The target is a DUF721 domain-containing protein from a Latescibacteria bacterium, possibly a single domain of it: MLRPLGELIELWASSLGIERKLSEWRACSLWEEVVGEAIARNTAVMGIQGGVLVVRVRSAPWRNELFFMKPEILEKLNHRIGRKVVRDIRFVQ

The starting binder is a nanobody of 115 residues: QVQLVESGGALVQPGGSLRLSCAASGFTIKDAVVRWYRQAPGKEREWVAGMTGLGGRKSYEDSVKGRFTISRDDARNTVYLQMNSLKPEDTAVYYCNVLYDENYWGQGTQVTVSS

Co-folded model of the target and the binder:
Amino acid sequence: MLRPLGELIELWASSLGIERKLSEWRACSLWEEVVGEAIARNTAVMGIQGGVLVVRVRSAPWRNELFFMKPEILEKLNHRIGRKVVRDIRFVQ
Amino acid sequence: QVQLVESGGALVQPGGSLRLSCAASGFTIKDAVVRWYRQAPGKEREWVAGMTGLGGRKSYEDSVKGRFTISRDDARNTVYLQMNSLKPEDTAVYYCNVLYDENYWGQGTQVTVSS
């Protein structure tokens, strides 16, 4: 069966796991848009591994608040990505 | 220059209502954590109500649940506390607190509930 070139590229990307990596990159890139300026100024996205987004939070007051905001942040991130890519957020010092 | 200015404190009778305002300048309260505290004479300052930055989830100290409502108007950069069914034990200086890059405090506004 002959397929359009773009479709074949997408199939190859999916088979190599590149689509998941692009989605993970998008999760890191969407942080500020999802959480807003106040949170973004007090955080730094360190990366994502195995669906776990690692975010540095040096402010103890903000670390405490973000712990309780985690479910909302996860929902917003995955909604913007269009699928469930981020399983958890780990807030580190 | 960051500033929080509370207003709306007054003398009211038990059962009455008041609306406190906290106007912020020098930064935007959008997505910041906003809170109200109060301090009665001779007592420690106690948390009354809070509103998260993301999603705006509200929380209240047990003694004010159902009577007080925290809200925010990001366009006016202002936090509110609607206080209904006021009791003498609500008498205190009320303080606005905003967590943005650090904790900011207002100067307070006096609420007195007395017959």

The site is mostly helical. The target presents nonpolar side chains, including Ile39, Pro61, Trp62, Met69 and Ile73, among polar and charged ones such as Asn42, Glu65 and Glu72. The nanobody, numbered sequentially and not by an antibody scheme, meets it with all three binding loops: Val33 and Arg35 in CDR1, Thr52, Leu54 and Arg57 in CDR2, and Leu99 and Tyr100 in CDR3.

Every structure and binding outcome here is computed, not measured. Each mutant of the binder is made from, and compared with, the best design so far, called the incumbent.

## Positions 35 and 53

The first mutant changes arginine 35 to lysine and glycine 53 to leucine. Arg35 forms a salt bridge with the target's Glu65, while Gly53 only grazes its Met69. The predicted classification is affinity-enhancing, and both mutations are carried forward.

Lys35 keeps the bridge, and Leu53 packs against the target's Ile39 and Trp62. The binder's Arg57 loses its bridge to the target's Glu72, and Tyr100 leaves the target's Ala38 and Arg41. New hydrophobic burial plausibly outweighs these losses, though this mutant cannot separate the two mutations.

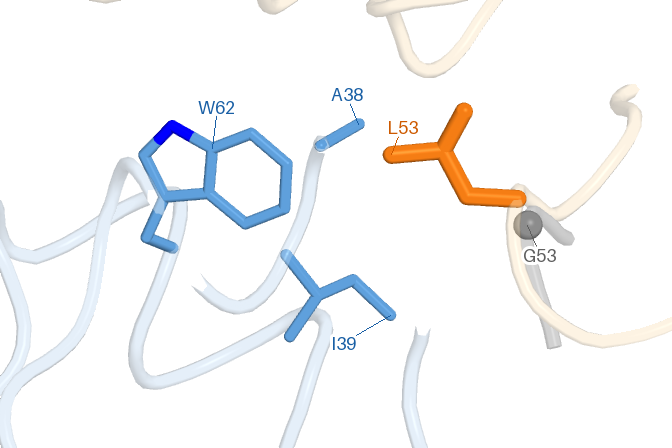
Glycine 53 to leucine beside the target's Ala38, Ile39 and Trp62, with the old side chain gray, the new one orange and target residues blue. These views use one predicted model apiece and draw its polar contacts as dashes; a bond that most other predictions lack is treated as absent in the text.

## Glutamine at 53

Leucine 53 to glutamine replaces the side chain resting on the target's Ile39 and Trp62. Per the model, binding moves downward.

Gln53 packs only against the target's Ala38, and the return of the binder's Arg57 salt bridge does not compensate. A polar amide probably suits this nonpolar patch poorly.

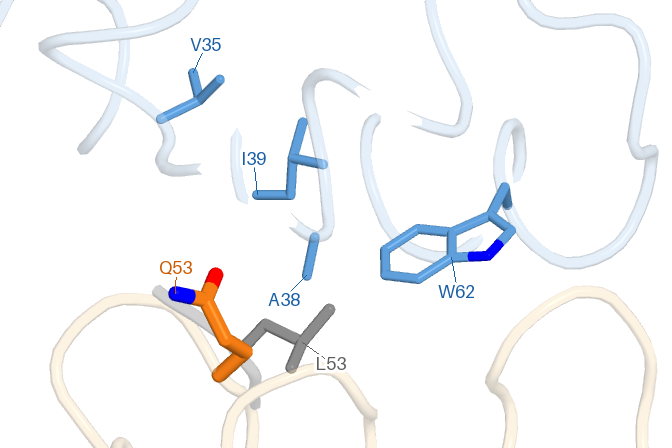
Leucine 53 to glutamine near the target's Val35, Ala38, Ile39 and Trp62.

## Positions 53 and 54

Leucine 53 to phenylalanine is paired with leucine 54 to valine. Leu53 touches the target's Ile39 and Trp62, and Leu54 its Val35, Met69, Glu72 and Lys76. The interface is expected to weaken.

Phe53 reaches the target's Val35, Ile39 and Met69 but leaves Trp62, while Val54 retains only Glu72 and Lys76. The lost tryptophan contact, the shorter reach at 54, or both may be responsible.

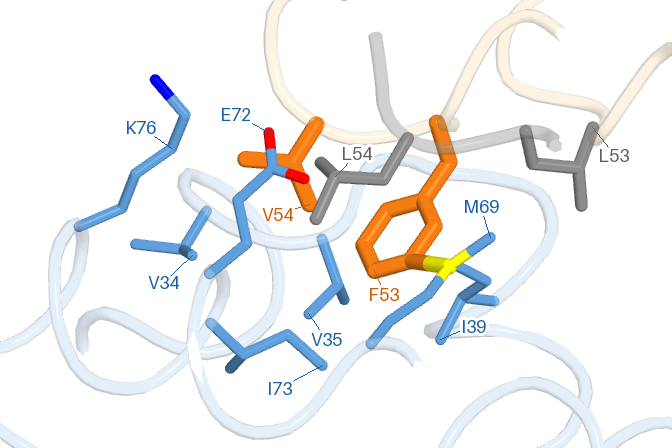
Leucine 53 to phenylalanine and leucine 54 to valine, with target residues including Val35, Ile39, Met69 and Glu72.

## Positions 29 and 35

This mutant combines isoleucine 29 to valine with lysine 35 to arginine. Ile29 has no persistent target contact, and Lys35 pairs with the target's Glu65. It is computed to be roughly affinity-neutral, and the incumbent stays.

Val29 likewise makes no lasting contact, and Arg35 keeps the bridge. Either positive residue seems adequate, which points to Leu53 as the source of the first gain.

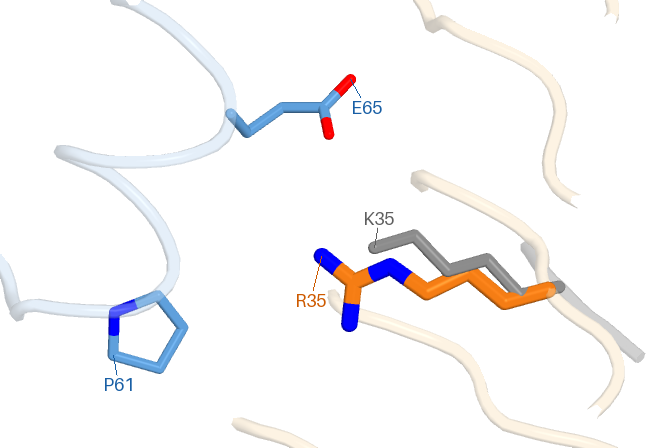
Lysine 35 to arginine near the target's Pro61 and Glu65.

## Positions 54 and 103

Leucine 54 to glycine accompanies asparagine 103 to threonine. Leu54 lies against the target's Val35, Met69, Glu72 and Lys76, and Asn103 against its Pro61. Modelled binding falls relative to the incumbent.

No reliable pose emerges, so new contacts cannot be assigned. Removing the leucine side chain is a plausible cause, but Thr103 may contribute.

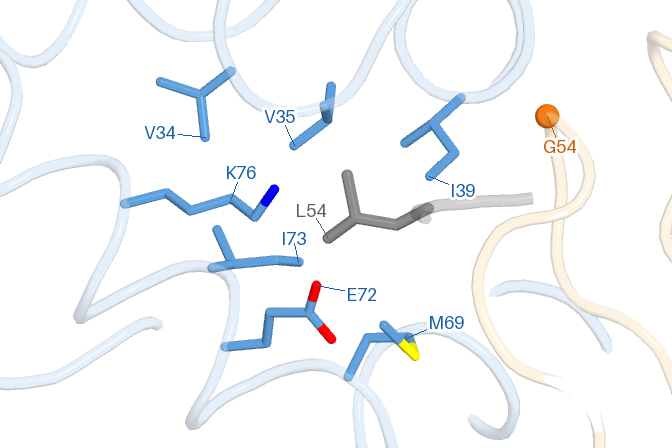
Leucine 54 to glycine, overlaid on the incumbent's pose, near the target's Val35, Met69, Glu72 and Lys76.

## Positions 33 and 103

Valine 33 to methionine is made with asparagine 103 to histidine. Val33 contacts the target's Trp62 and Glu65, and Asn103 its Pro61. Under these mutations, the predicted interface becomes weaker.

Both sets of contacts survive, and Met33 adds the target's Met69, although the binder's Asp31 leaves the target's Ala38. The contacts offer no clear explanation for the decline.

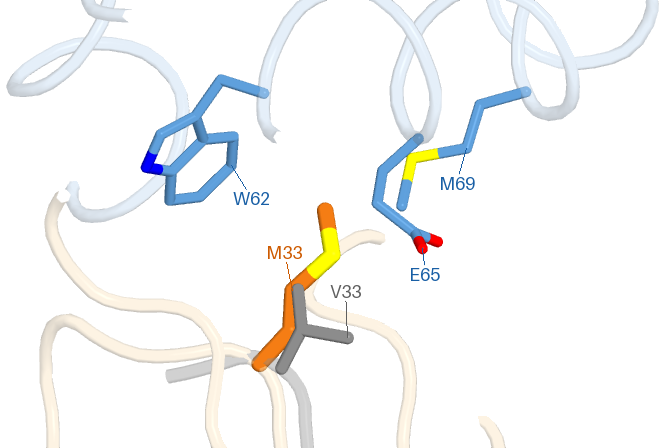
Valine 33 to methionine beside the target's Trp62, Glu65 and Met69.

## Positions 100 and 101

The mutations are tyrosine 100 to glutamine and aspartate 101 to asparagine. Tyr100 makes a backbone hydrogen bond with the target's Trp62, and Asp101 brushes its Asn42, Arg58, Ser59 and Trp62. The prediction classes the pair as about affinity-neutral, and neither is kept.

Gln100 preserves the bond, Asn101 gains a backbone hydrogen bond with the target's Arg58, and the binder's Glu102 forms a salt bridge with that arginine. Reliance on backbone bonding may explain this tolerance.

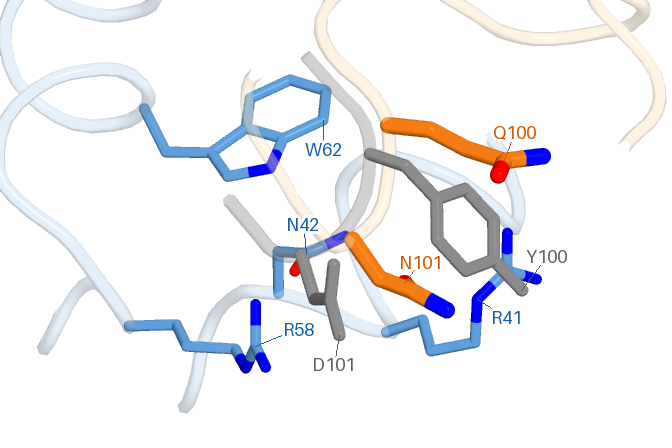
Tyrosine 100 to glutamine and aspartate 101 to asparagine near the target's Arg41, Asn42, Arg58 and Trp62.

## Glutamate at 103

Asparagine 103 to glutamate alters a residue that packs against the target's Pro61. In the model, binding moves upward, and this mutant becomes the incumbent.

Glu103 hardly meets the proline, but backbone hydrogen bonds appear from the binder's Tyr100 and Asp101 to the target's Asn42 and Trp62, respectively. The benefit seems indirect, perhaps through a better-seated CDR3.

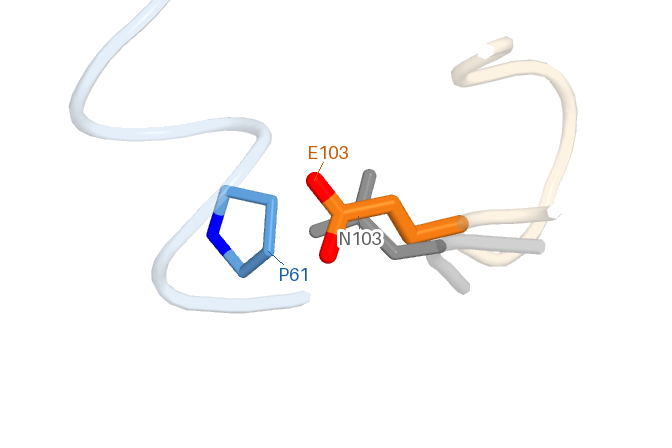
Asparagine 103 to glutamate beside the target's Pro61.

## Isoleucine at 53

Leucine 53 to isoleucine reshapes the side chain touching the target's Ile39 and Trp62. The computed interface becomes weaker.

Ile53 keeps Trp62 but exchanges Ile39 for the target's Ala38, and the binder's Asp101 loses its backbone hydrogen bond. Since the two residues are isomers, shape appears to matter here as well as hydrophobicity.

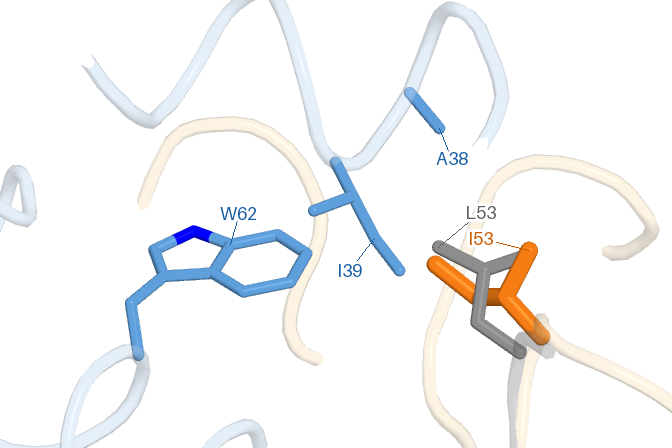
Leucine 53 to isoleucine near the target's Ala38, Ile39 and Trp62.

## Positions 52 and 57

Threonine 52 to tyrosine is joined by arginine 57 to phenylalanine. Thr52 rests on the target's Phe68 and Met69, while Arg57 lightly touches its Phe68 and Glu72. The mutant is predicted to be strongly affinity-reducing.

Each ring packs against its predecessor's partners, but the pose shifts. The binder's Leu53 loses the target's Ile39, and its Asp31 approaches the target's like-charged Glu37. The added bulk may push the binder out of register.

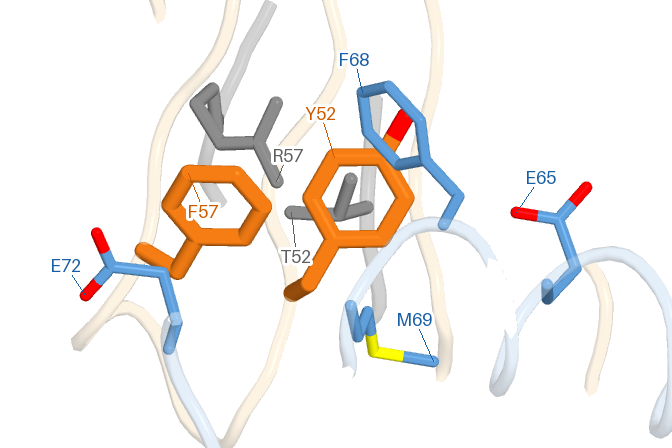
Threonine 52 to tyrosine and arginine 57 to phenylalanine near the target's Glu65, Phe68, Met69 and Glu72.

## Phenylalanine at 53

Leucine 53 to phenylalanine is now made alone, at the contact with the target's Ile39 and Trp62. Per the model, binding drops sharply.

The mutant cannot be placed with confidence. A rigid ring probably fits this space poorly, consistent with the earlier Phe53 double mutant.

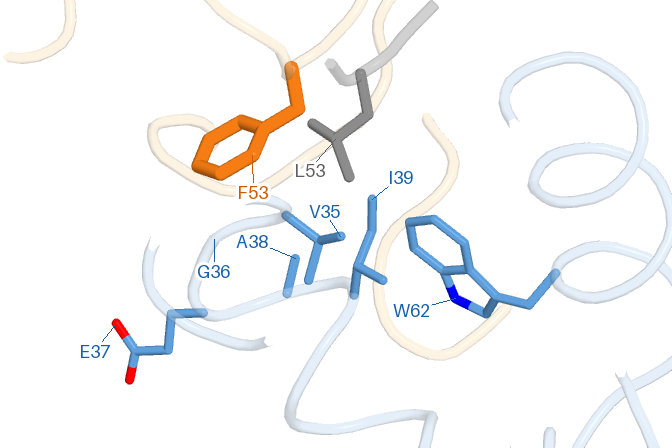
Leucine 53 to phenylalanine, with target residues including Val35, Ala38, Ile39 and Trp62.

## Aspartate at 99

Leucine 99 to aspartate changes the residue lying on the target's Pro61 and Trp62. The interface is expected to become much weaker.

The model finds no dependable pose. Aspartate would remove hydrophobic cover from both rings and place a negative charge near the target's Glu65, either of which could be costly.

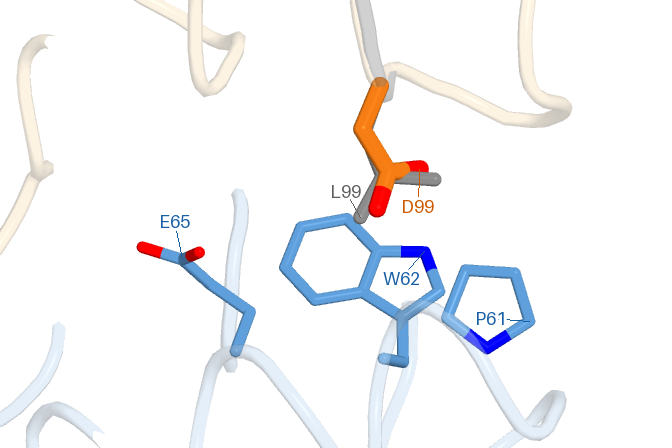
Leucine 99 to aspartate, overlaid on the incumbent's pose, near the target's Pro61, Trp62 and Glu65.

## Positions 31 and 33

Aspartate 31 to alanine comes with valine 33 to glutamine. Asp31 skims the target's Ala38 and Arg41, and Val33 packs against its Trp62 and Glu65. The computed classification is strongly affinity-reducing.

Ala31 grazes only Ala38, while Gln33 keeps Trp62 and hydrogen-bonds to Glu65. However, the binder's Thr52 loses its packing and Asp101 its backbone bond. As with methionine, a longer residue at 33 may disturb its neighbours, although neither is tested alone.

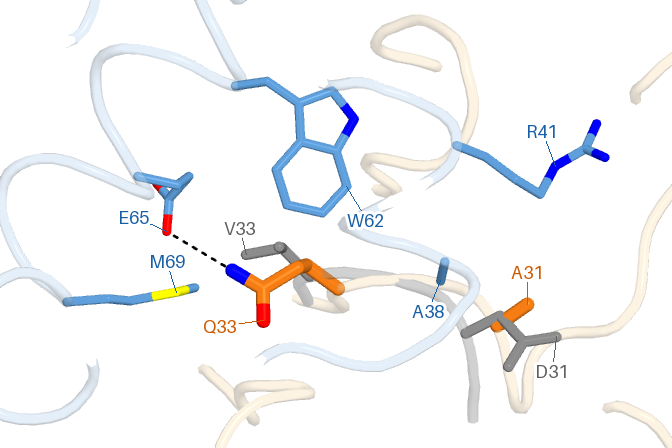
Aspartate 31 to alanine and valine 33 to glutamine near the target's Ala38, Arg41, Trp62 and Glu65.

## Positions 30 and 52

This mutant changes lysine 30 to serine and threonine 52 to asparagine. Lys30 has no stable target contact, and Thr52 lies against the target's Phe68 and Met69. Predicted binding rises, and both mutations enter the incumbent.

Ser30 also lacks a stable contact. Asn52 only brushes the target's Glu65 and Met69, and the binder's Leu54 now packs against that methionine. CDR2 may settle more favorably, but neither mutation can be credited individually.

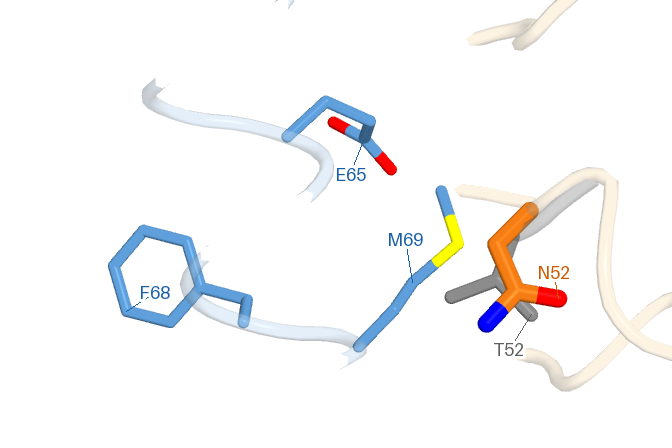
Threonine 52 to asparagine near the target's Glu65, Phe68 and Met69.

## Valine at 29

Isoleucine 29 to valine shortens a residue with no lasting target contact. The modelled interface becomes neither appreciably stronger nor weaker, and Ile29 stays.

Val29 also makes no steady contact, so the missing methyl group presumably matters little.

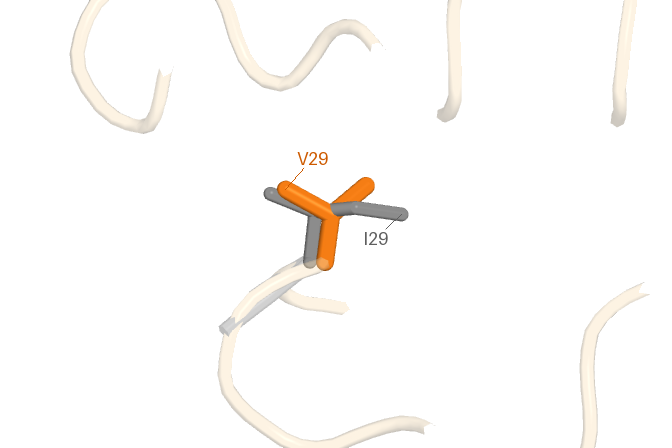
Isoleucine 29 to valine, with no target residue close enough to be drawn.

## Glycine at 54

Leucine 54 to glycine, made alone, concerns a side chain now touching the target's Met69, Glu72 and Ile73. The prediction is that it is strongly affinity-reducing.

No trustworthy pose results. Leu54 thus looks like an anchor, with glycine both removing its packing and probably loosening the loop.

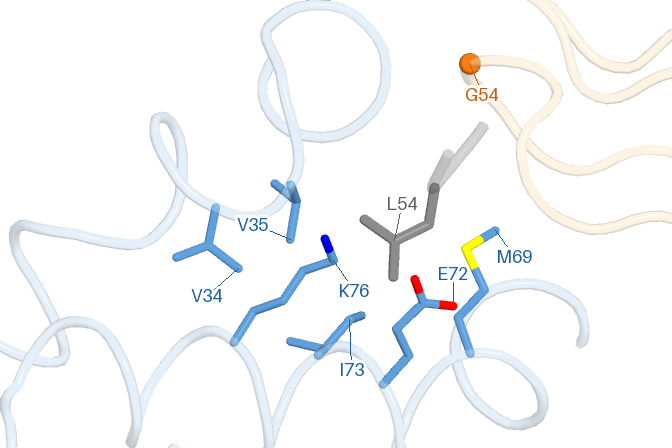
Leucine 54 to glycine, overlaid on the incumbent's pose, near the target's Met69, Glu72 and Ile73.

## Positions 52 and 101

Asparagine 52 to phenylalanine is combined with aspartate 101 to glutamate. Asn52 lightly contacts the target's Glu65 and Met69, while Asp101 packs against its Arg58 and makes a backbone hydrogen bond with its Trp62. Per the model, binding moves far downward.

Phe52 merely grazes Glu65. Glu101 keeps Arg58 but loses the hydrogen bond, and the binder's Tyr100 loses its bond to the target's Asn42. An aromatic residue at 52 again accompanies a large decline, though disruption of CDR3 could equally explain it.

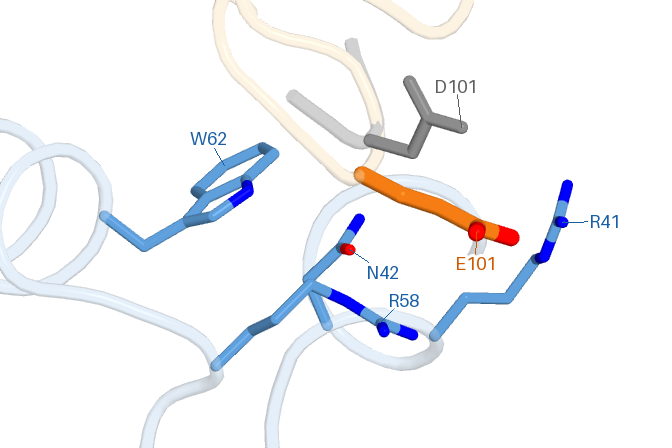
Aspartate 101 to glutamate near the target's Arg41, Asn42, Arg58 and Trp62.

## The resulting design

The best design overall carries lysine 30 to serine, arginine 35 to lysine, threonine 52 to asparagine, glycine 53 to leucine and asparagine 103 to glutamate. It is predicted to bind far better than the start, with moderate confidence in the modelled interface.

Its sequence is: QVQLVESGGALVQPGGSLRLSCAASGFTISDAVVKWYRQAPGKEREWVAGMNLLGGRKSYEDSVKGRFTISRDDARNTVYLQMNSLKPEDTAVYYCNVLYDEEYWGQGTQVTVSS

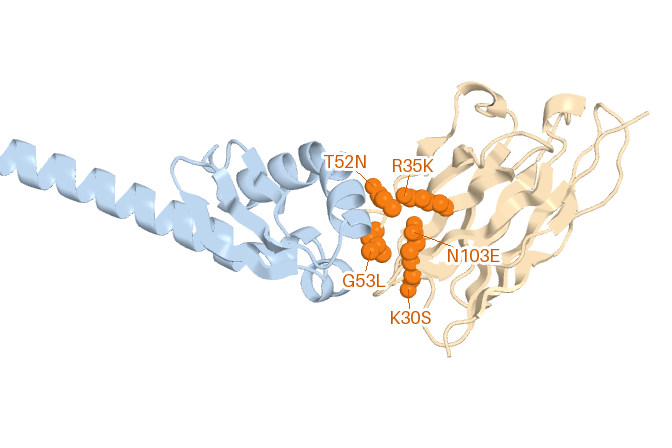
The final complex, with the target pale blue, the binder pale orange and side chains that differ from the start as orange spheres.

The predictions favor an aliphatic core around the target's Trp62 and the neighbouring helical surface. Three binder leucines carry it: Leu53 on the target's Ala38, Ile39 and Trp62, Leu54 on its Met69, Glu72 and Ile73, and Leu99 on its Pro61 and Trp62. Beside them, the models favor a compact valine at binder position 33 and either lysine or arginine at 35 to pair with the target's Glu65. Binder positions 100 and 101 contribute backbone hydrogen bonds to the target's Asn42 and Trp62, apparently helped by glutamate at 103.

The predictions disfavor polar, aromatic or beta-branched replacements at 53, glycine at 54 and aspartate at 99. Less certainly, because these mutations come only in pairs, they argue against long side chains at 33 and aromatic rings at 52, where a small polar residue appears to suit the target better.